# A helical minibinder against a cupin domain-containing protein

Let's begin with the surface our binder covers. The target, a cupin domain-containing protein, offers a strand near its N-terminus where hydrophobic side chains sit among polar ones, and a pocket lined with aromatic and aliphatic residues. Every structure and binding verdict here comes from computation, not experiment.

Here is the target: MTDRVIKIESFDPAEFAEELAAAPANHDVGTRLWFTNDRIRVWEIRLQPGERAPFHAHTRNYFWTVVAGGTARHRTPDGSVTTSEYAVGDTKYTENSPANPALHDLENVGDAEIRFVTVELLDPAG

And here is our starting binder, 66 residues long: SEVLRRLKAEREAAFAEAREKLTEEQIRILRGFARDEIRAEGAEGDEEKSVRVSIRVIRAYLAAGP

Structure prediction before any mutation:
Amino acid sequence: MTDRVIKIESFDPAEFAEELAAAPANHDVGTRLWFTNDRIRVWEIRLQPGERAPFHAHTRNYFWTVVAGGTARHRTPDGSVTTSEYAVGDTKYTENSPANPALHDLENVGDAEIRFVTVELLDPAG
Amino acid sequence: SEVLRRLKAEREAAFAEAREKLTEEQIRILRGFARDEIRAEGAEGDEEKSVRVSIRVIRAYLAAGP
């Protein structure tokens, strides 16, 4: 879990209608792909103040770790917006599948660069 | 009603997950977020809407992160 959820609000999903329609096919769960093999896919998420990663779909088990902390918002298709504070070393593991994906965006609302490393766990490895 | 009964069961399942993963202090904070959002959406006095908002807030809290 994130340690520091500081606000939960709502938004109108119609504001993102086109992006949300495309989100199930958007499997870019980071801003830059660093590495992939049969077992894992390793991403960087790197956002400058005000930058936003568009809605994307997590279809694999994955974890993220904070490497540069800050404050970010994320939206879910159900109309929720969560604002959280992230500290270096914060880590969360989440389970997903193609049949039960998680969709969200991520927006840096702080005044400094925020960075995560995200690792997708690919199954079956062989 | 059957819809409301199912929603209340869904809310209880969501809270059970939250109690398993969160500290007592985090649960208190989460309950506060739920109350605040129910008020902000004008759901006070509408039991079905209030239960739906609660479920959404609990899930948003648990799902926080990139």

The binder's second and third helices lie against that strand, while its C-terminal loop reaches into the pocket. Each mutant is made from the current lead and compared with it, beginning with this design.

## E41Y

Binder Glu41, on helix 2, only grazes target Ser10, and we swap it for tyrosine. This is predicted to weaken binding greatly. No reliable pose emerges, so we can only guess that the large ring is hard to accommodate.

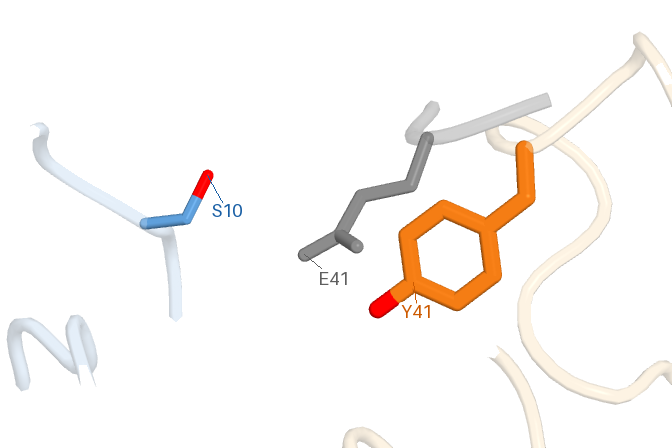
E41Y laid onto the earlier pose, with the old side chain gray, the new one orange and target Ser10 blue. Only one of the repeated predictions is pictured each time, with dashes for its possible hydrogen bonds; the text counts only contacts that most of the models share.

## F33D

Binder Phe33, also on helix 2, lies across target Val5, Ile6, Lys7 and Ile8. With aspartate there, the mutant comes out far behind in the prediction. Its placement is uncertain, but a short, charged side chain probably makes a poor cover for this largely hydrophobic stretch.

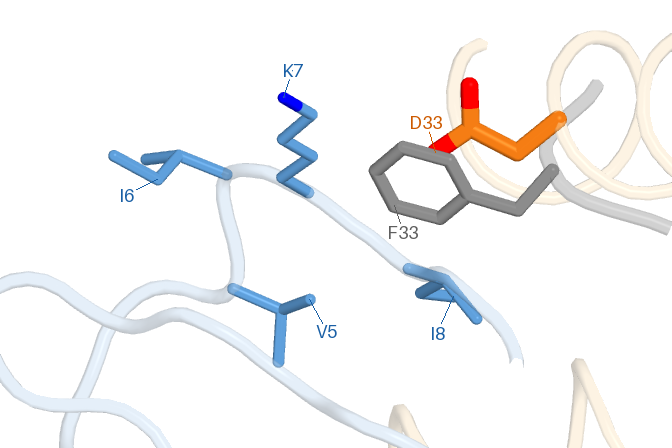
F33D with target Val5, Ile6, Lys7 and Ile8.

## E37Y and A64W

Binder Glu37 rests against target Glu9 and hydrogen-bonds to Ser10, while Ala64, in the binder's tail, makes a backbone hydrogen bond to target Lys92. Making both aromatic is predicted to destabilize the complex severely. No trustworthy structure results, and either lost polarity or added bulk could be responsible.

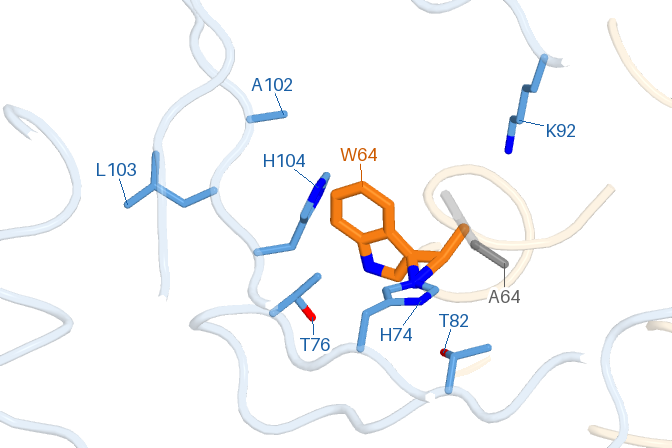
A64W with target residues including His74, Lys92 and His104.

## P66N

The binder's terminal Pro66 nestles among target Ile45, Trp64, Tyr86, Leu106 and Phe116, its backbone hydrogen-bonding to target Tyr62. Asparagine here is predicted to weaken binding sharply. The binder finds no convincing position, plausibly because a polar amide cannot replace a compact, nonpolar ring in that pocket.

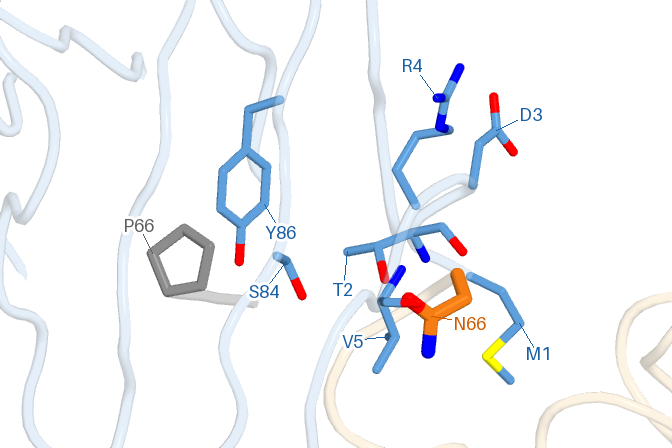
P66N laid onto the earlier pose, with target residues including Val5, Ser84 and Tyr86.

## L22P and A64G

Binder Leu22, a loop residue touching target Met1, becomes proline, and binder Ala64, the partner of target Lys92, becomes glycine. The prediction puts this pair far behind. There is no dependable pose, though stiffening one loop or loosening the other might disturb the binder's shape.

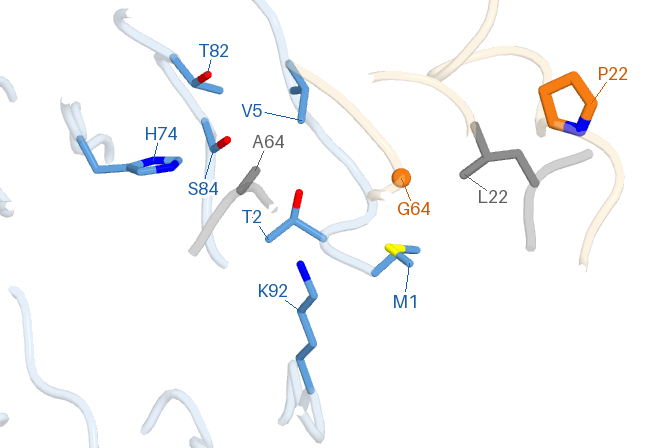
A64G and L22P laid onto the earlier pose, with target residues including Met1 and Lys92.

## A60N and G65S

Binder Ala60, on helix 3, brushes target Ile8, Ser80 and Thr82, and binder Gly65 bonds through its backbone to target Tyr86. Swapping in asparagine and serine is predicted to destabilize the complex greatly. The new contacts are unresolved; perhaps one or both sites lack room.

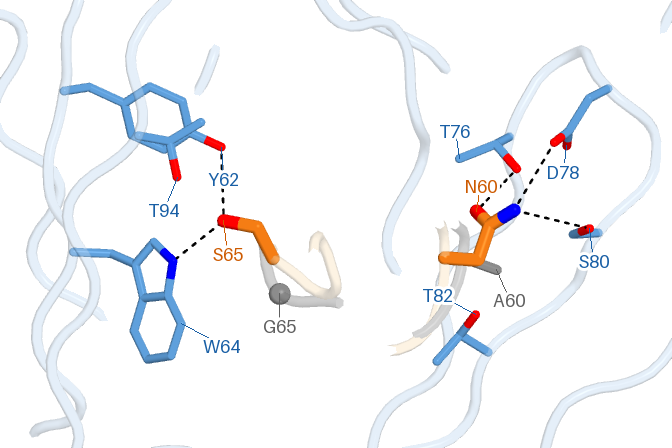
G65S and A60N with target residues including Tyr62, Trp64, Ser80 and Thr82.

## E37K and A64L

Now we reverse the charge of binder Glu37, beside target Glu9 and Ser10, and enlarge binder Ala64, beside target Lys92. This mutant falls far behind in the prediction and has no settled pose. You might expect lysine to suit a neighboring glutamate, but any such benefit appears to be outweighed.

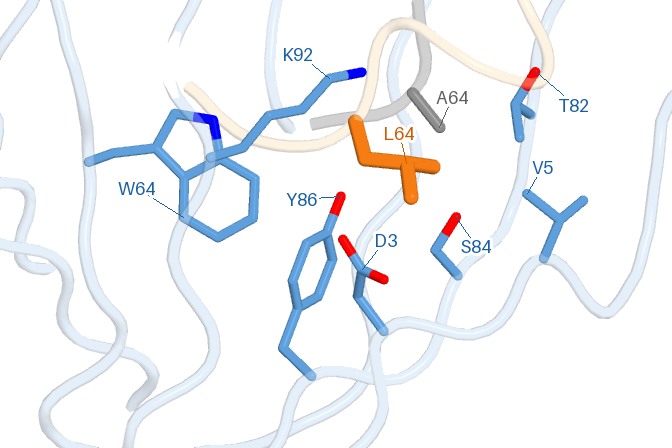
A64L with target residues including Trp64, Tyr86 and Lys92.

## F33E

We return to binder Phe33, over target Val5 through Ile8, and try glutamate. Binding is predicted to be much weaker. No clear arrangement emerges, but since glutamate reaches farther than aspartate and also loses, charge on this patch is a likely problem.

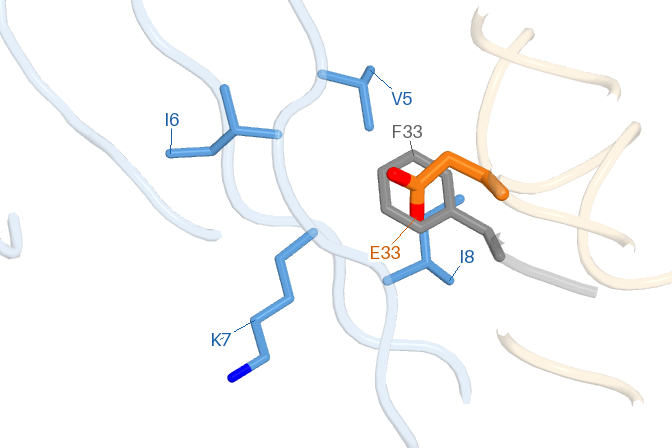
F33E with target Val5 through Ile8.

## E37L and L62K

Leucine replaces binder Glu37, the partner of target Glu9 and Ser10, and lysine replaces binder Leu62, whose backbone bonds to target Lys92. Together they are predicted to destabilize the complex badly. Without a credible pose, both a lost hydrogen bond and repulsion between lysines remain possible explanations.

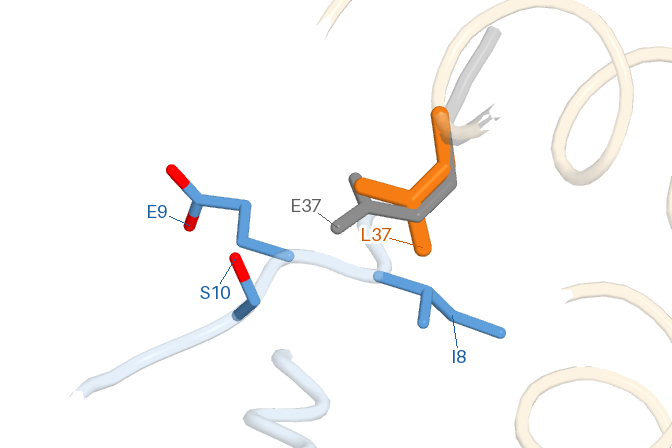
E37L laid onto the earlier pose, with target Ile8, Glu9 and Ser10.

## A60P and G65A

Binder Ala60, lightly touching target Ile8, becomes proline, while binder Gly65, bonded to target Tyr86, becomes alanine. The pair comes out far behind in the prediction, with its position undetermined. Proline may disrupt helix 3, though the tail could also miss glycine's flexibility.

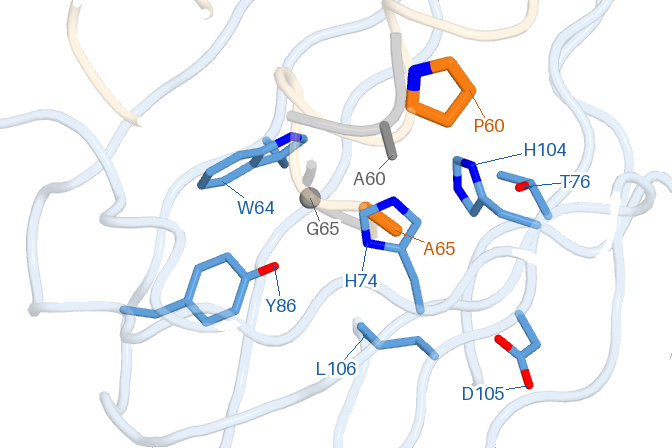
G65A and A60P with target residues including Trp64, His74 and Tyr86.

## F33V

What about valine in place of binder Phe33, which spans target Val5 through Ile8? It is predicted to weaken binding, so the starting design remains the current lead. Val33 reaches only target Ile8. Binder Ala60 also settles onto Ile8, while binder Arg56 stops packing against target Ser80. Valine is hydrophobic but seems too short to cover the strand.

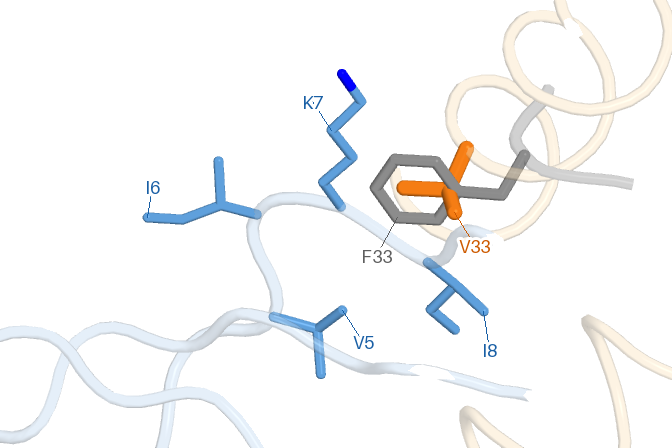
F33V with target Val5, Ile6, Lys7 and Ile8.

## E41L

Binder Glu41, with its glancing contact to target Ser10, now becomes leucine. This swap is predicted to strengthen binding greatly, and we carry it forward in the current lead.

Leu41 itself still only skims Ser10. The changes lie elsewhere: binder Glu37 gains a hydrogen bond to the backbone of target Ser10, and binder Arg56 gains one to the backbone of target Glu9 while losing its packing against target Ser80. Leucine may help the helices seat by removing negative charge near an acidic stretch without tyrosine's bulk, but its own contacts don't explain the gain.

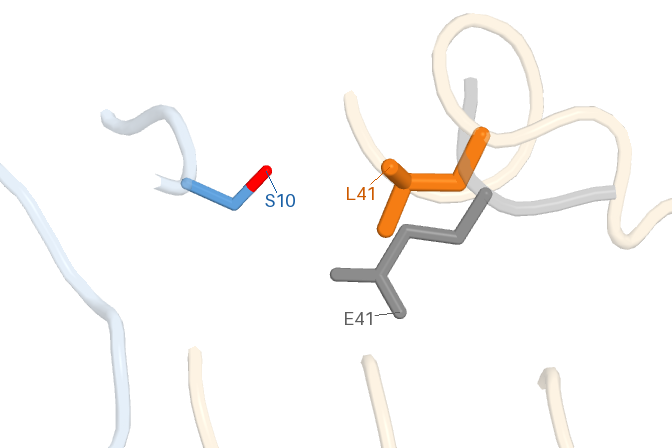
E41L with target Ser10.

## A63G

Binder Ala63, at the end of helix 3, hardly meets target His74 and Lys92. Trimming it to glycine leaves predicted binding essentially unchanged, and the current lead keeps alanine. Glycine makes the same faint contacts, suggesting that the methyl group contributes little.

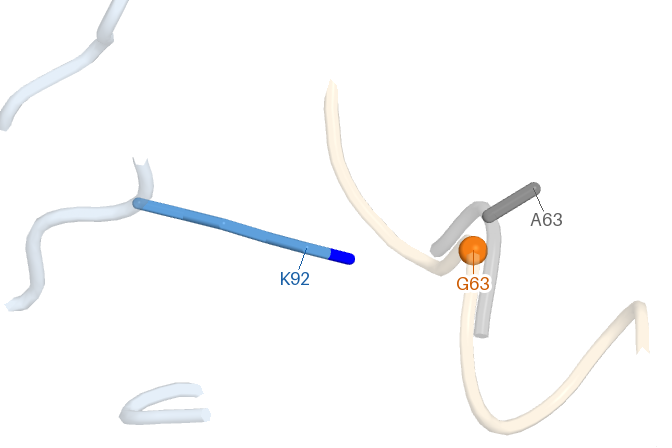
A63G with target Lys92.

## R56Q and A64L

Binder Arg56 leans on target Asp78 and hydrogen-bonds to target Ser80 and the Glu9 backbone. We swap it for glutamine, and put leucine at binder Ala64, by target Lys92. A large destabilization is predicted, with no reliable pose. Glutamine lacks arginine's reach and charge, but A64L also appeared in an earlier losing pair, so either could be responsible.

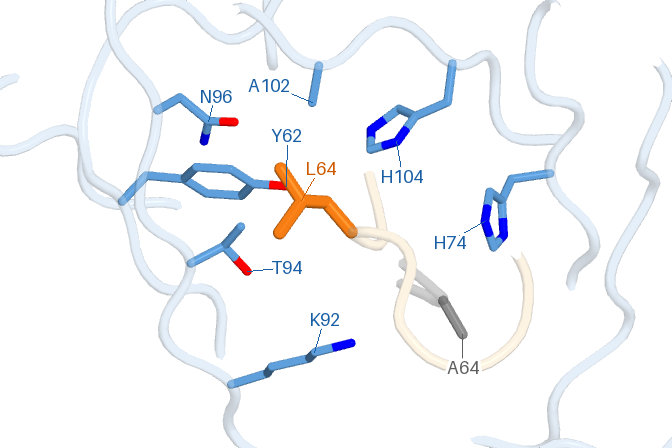
A64L laid onto the earlier pose, with target residues including His74, Lys92 and His104.

## V57Y

On helix 3, binder Val57 presses against target Ile8. Tyrosine in its place comes out far behind in the prediction. It still touches Ile8, and new hydrogen bonds join binder Arg56 to target Ser10 and the binder's Ala63 backbone to target His74. However, binder Phe33 loses target Val5, and binder Glu37 loses target Glu9 and the Ser10 backbone. The larger ring probably nudges helix 2 off the strand.

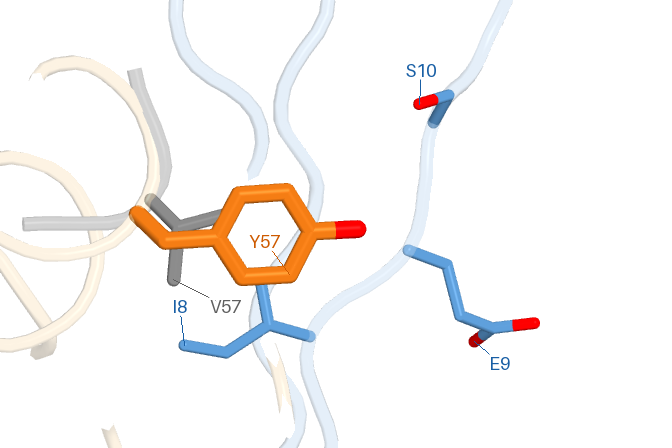
V57Y with target Ile8, Glu9 and Ser10.

## P66V

In the current lead, binder Pro66 contacts target Trp64, Tyr86, Leu106 and Phe116 and bonds to Tyr62. A swap to valine is predicted to weaken binding heavily. Of those partners only Trp64 remains, although binder Arg56 gains a hydrogen bond to target Ser10. The pocket apparently depends on proline's shape as well as its nonpolar character.

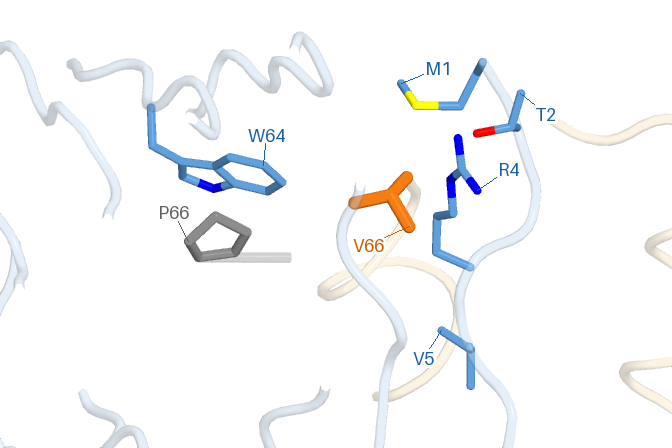
P66V, with the old binder laid onto the new pose, and target residues including Val5 and Trp64.

## E37L and P66H

Leucine replaces binder Glu37, which holds target Glu9 and Ser10, and histidine replaces binder Pro66 in the pocket. In the prediction, this mutant trails by a wide margin. It cannot be placed with confidence, perhaps because both the strand and pocket attachments are disturbed.

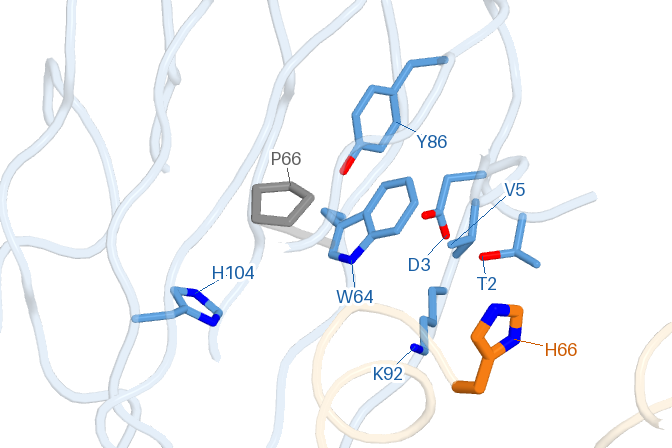
P66H laid onto the earlier pose, with target residues including Trp64, Tyr86 and His104.

## I29N and F33L

On helix 2, binder Ile29 has no lasting target contact and becomes asparagine, while binder Phe33, over target Val5 through Ile8, becomes leucine. The pair is predicted to stabilize the complex, and both swaps join E41L in the current lead.

Asn29 hydrogen-bonds to the backbone of target Val5. Leu33 keeps target Val5, Lys7 and Ile8 but gives up Ile6, and binder Glu37 loses its bond to the side chain of target Ser10 while keeping the backbone one. Leucine seems long enough to preserve most of the hydrophobic cover as the amide adds a polar attachment, but we cannot credit either swap alone.

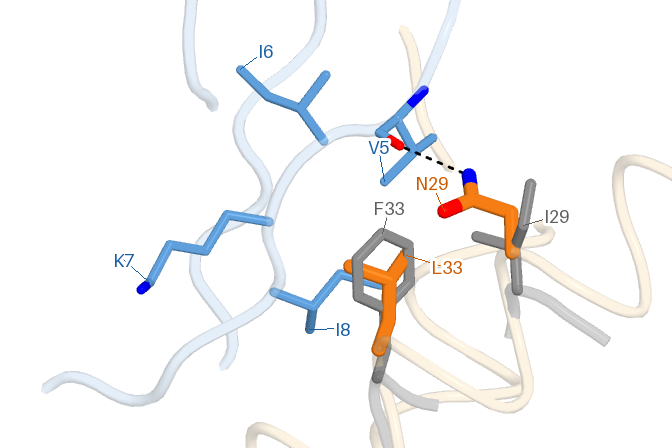
F33L and I29N with target Val5 through Ile8.

## Y61V and G65T

Binder Tyr61, against target Val5 and Ile8, becomes valine. Binder Gly65, now just brushing target Trp64, His74, Tyr86 and His104, becomes threonine. The mutant comes out far behind in the prediction.

Yet Val61 keeps the same partners, Thr65 hydrogen-bonds to target Tyr62 and Trp64, and the binder's Pro66 backbone gains a bond to target His104. These contacts don't explain the loss, though thinner packing or a strained tail might.

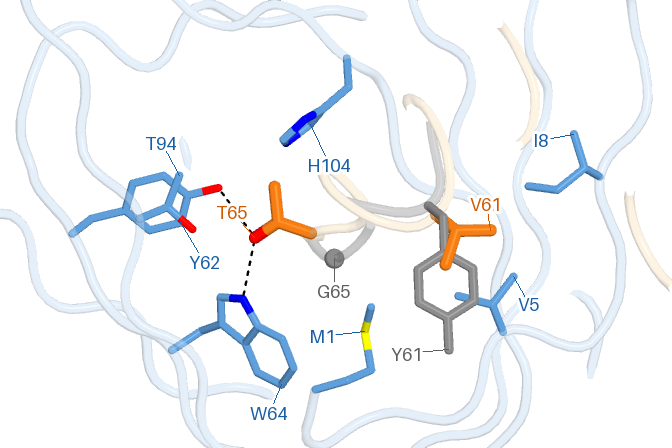
G65T and Y61V with target residues including Val5, Ile8, Tyr62 and Trp64.

## The resulting design and what this target wants

The best design overall carries I29N, F33L and E41L, and is predicted to bind far more strongly than the start, with a confidently modelled interface.

Here is its sequence: SEVLRRLKAEREAAFAEAREKLTEEQIRNLRGLARDEIRALGAEGDEEKSVRVSIRVIRAYLAAGP

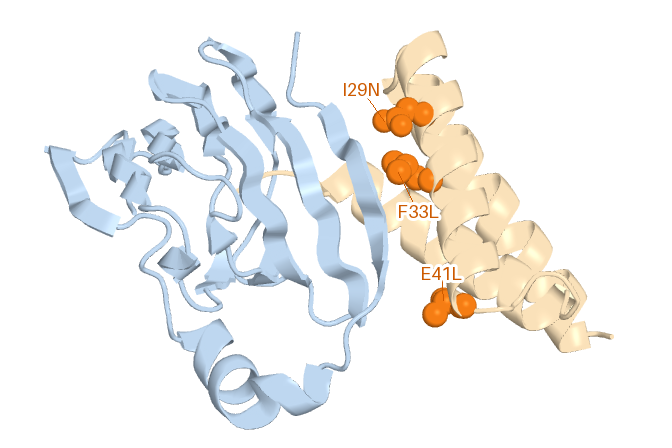
The whole final complex, with the target pale blue, the binder pale orange and side chains that differ from the start as orange spheres.

Along the target's N-terminal strand, the predictions favor hydrophobic cover over Val5 and Ile8. That means leucine or phenylalanine at binder position 33, supported by binder Val57, Ala60 and Tyr61. Around this patch they favor polar side chains that reach the target's backbone: binder Asn29 to target Val5, binder Glu37 to target Ser10, and binder Arg56 to target Glu9. That arginine also engages target Asp78 and Ser80. At binder position 41, on the rim, leucine is preferred.

For the pocket, the predictions favor a terminal proline, with the backbones of binder Leu62 and Ala64 bonded to target Lys92.

They argue against acidic or short side chains at binder position 33, tyrosine at 41 or 57, and replacing Pro66. Swaps at binder positions 37, 56, 60, 61, 62, 64 and 65 lose only in pairs, never having been tried alone, so keeping those residues is a more tentative preference.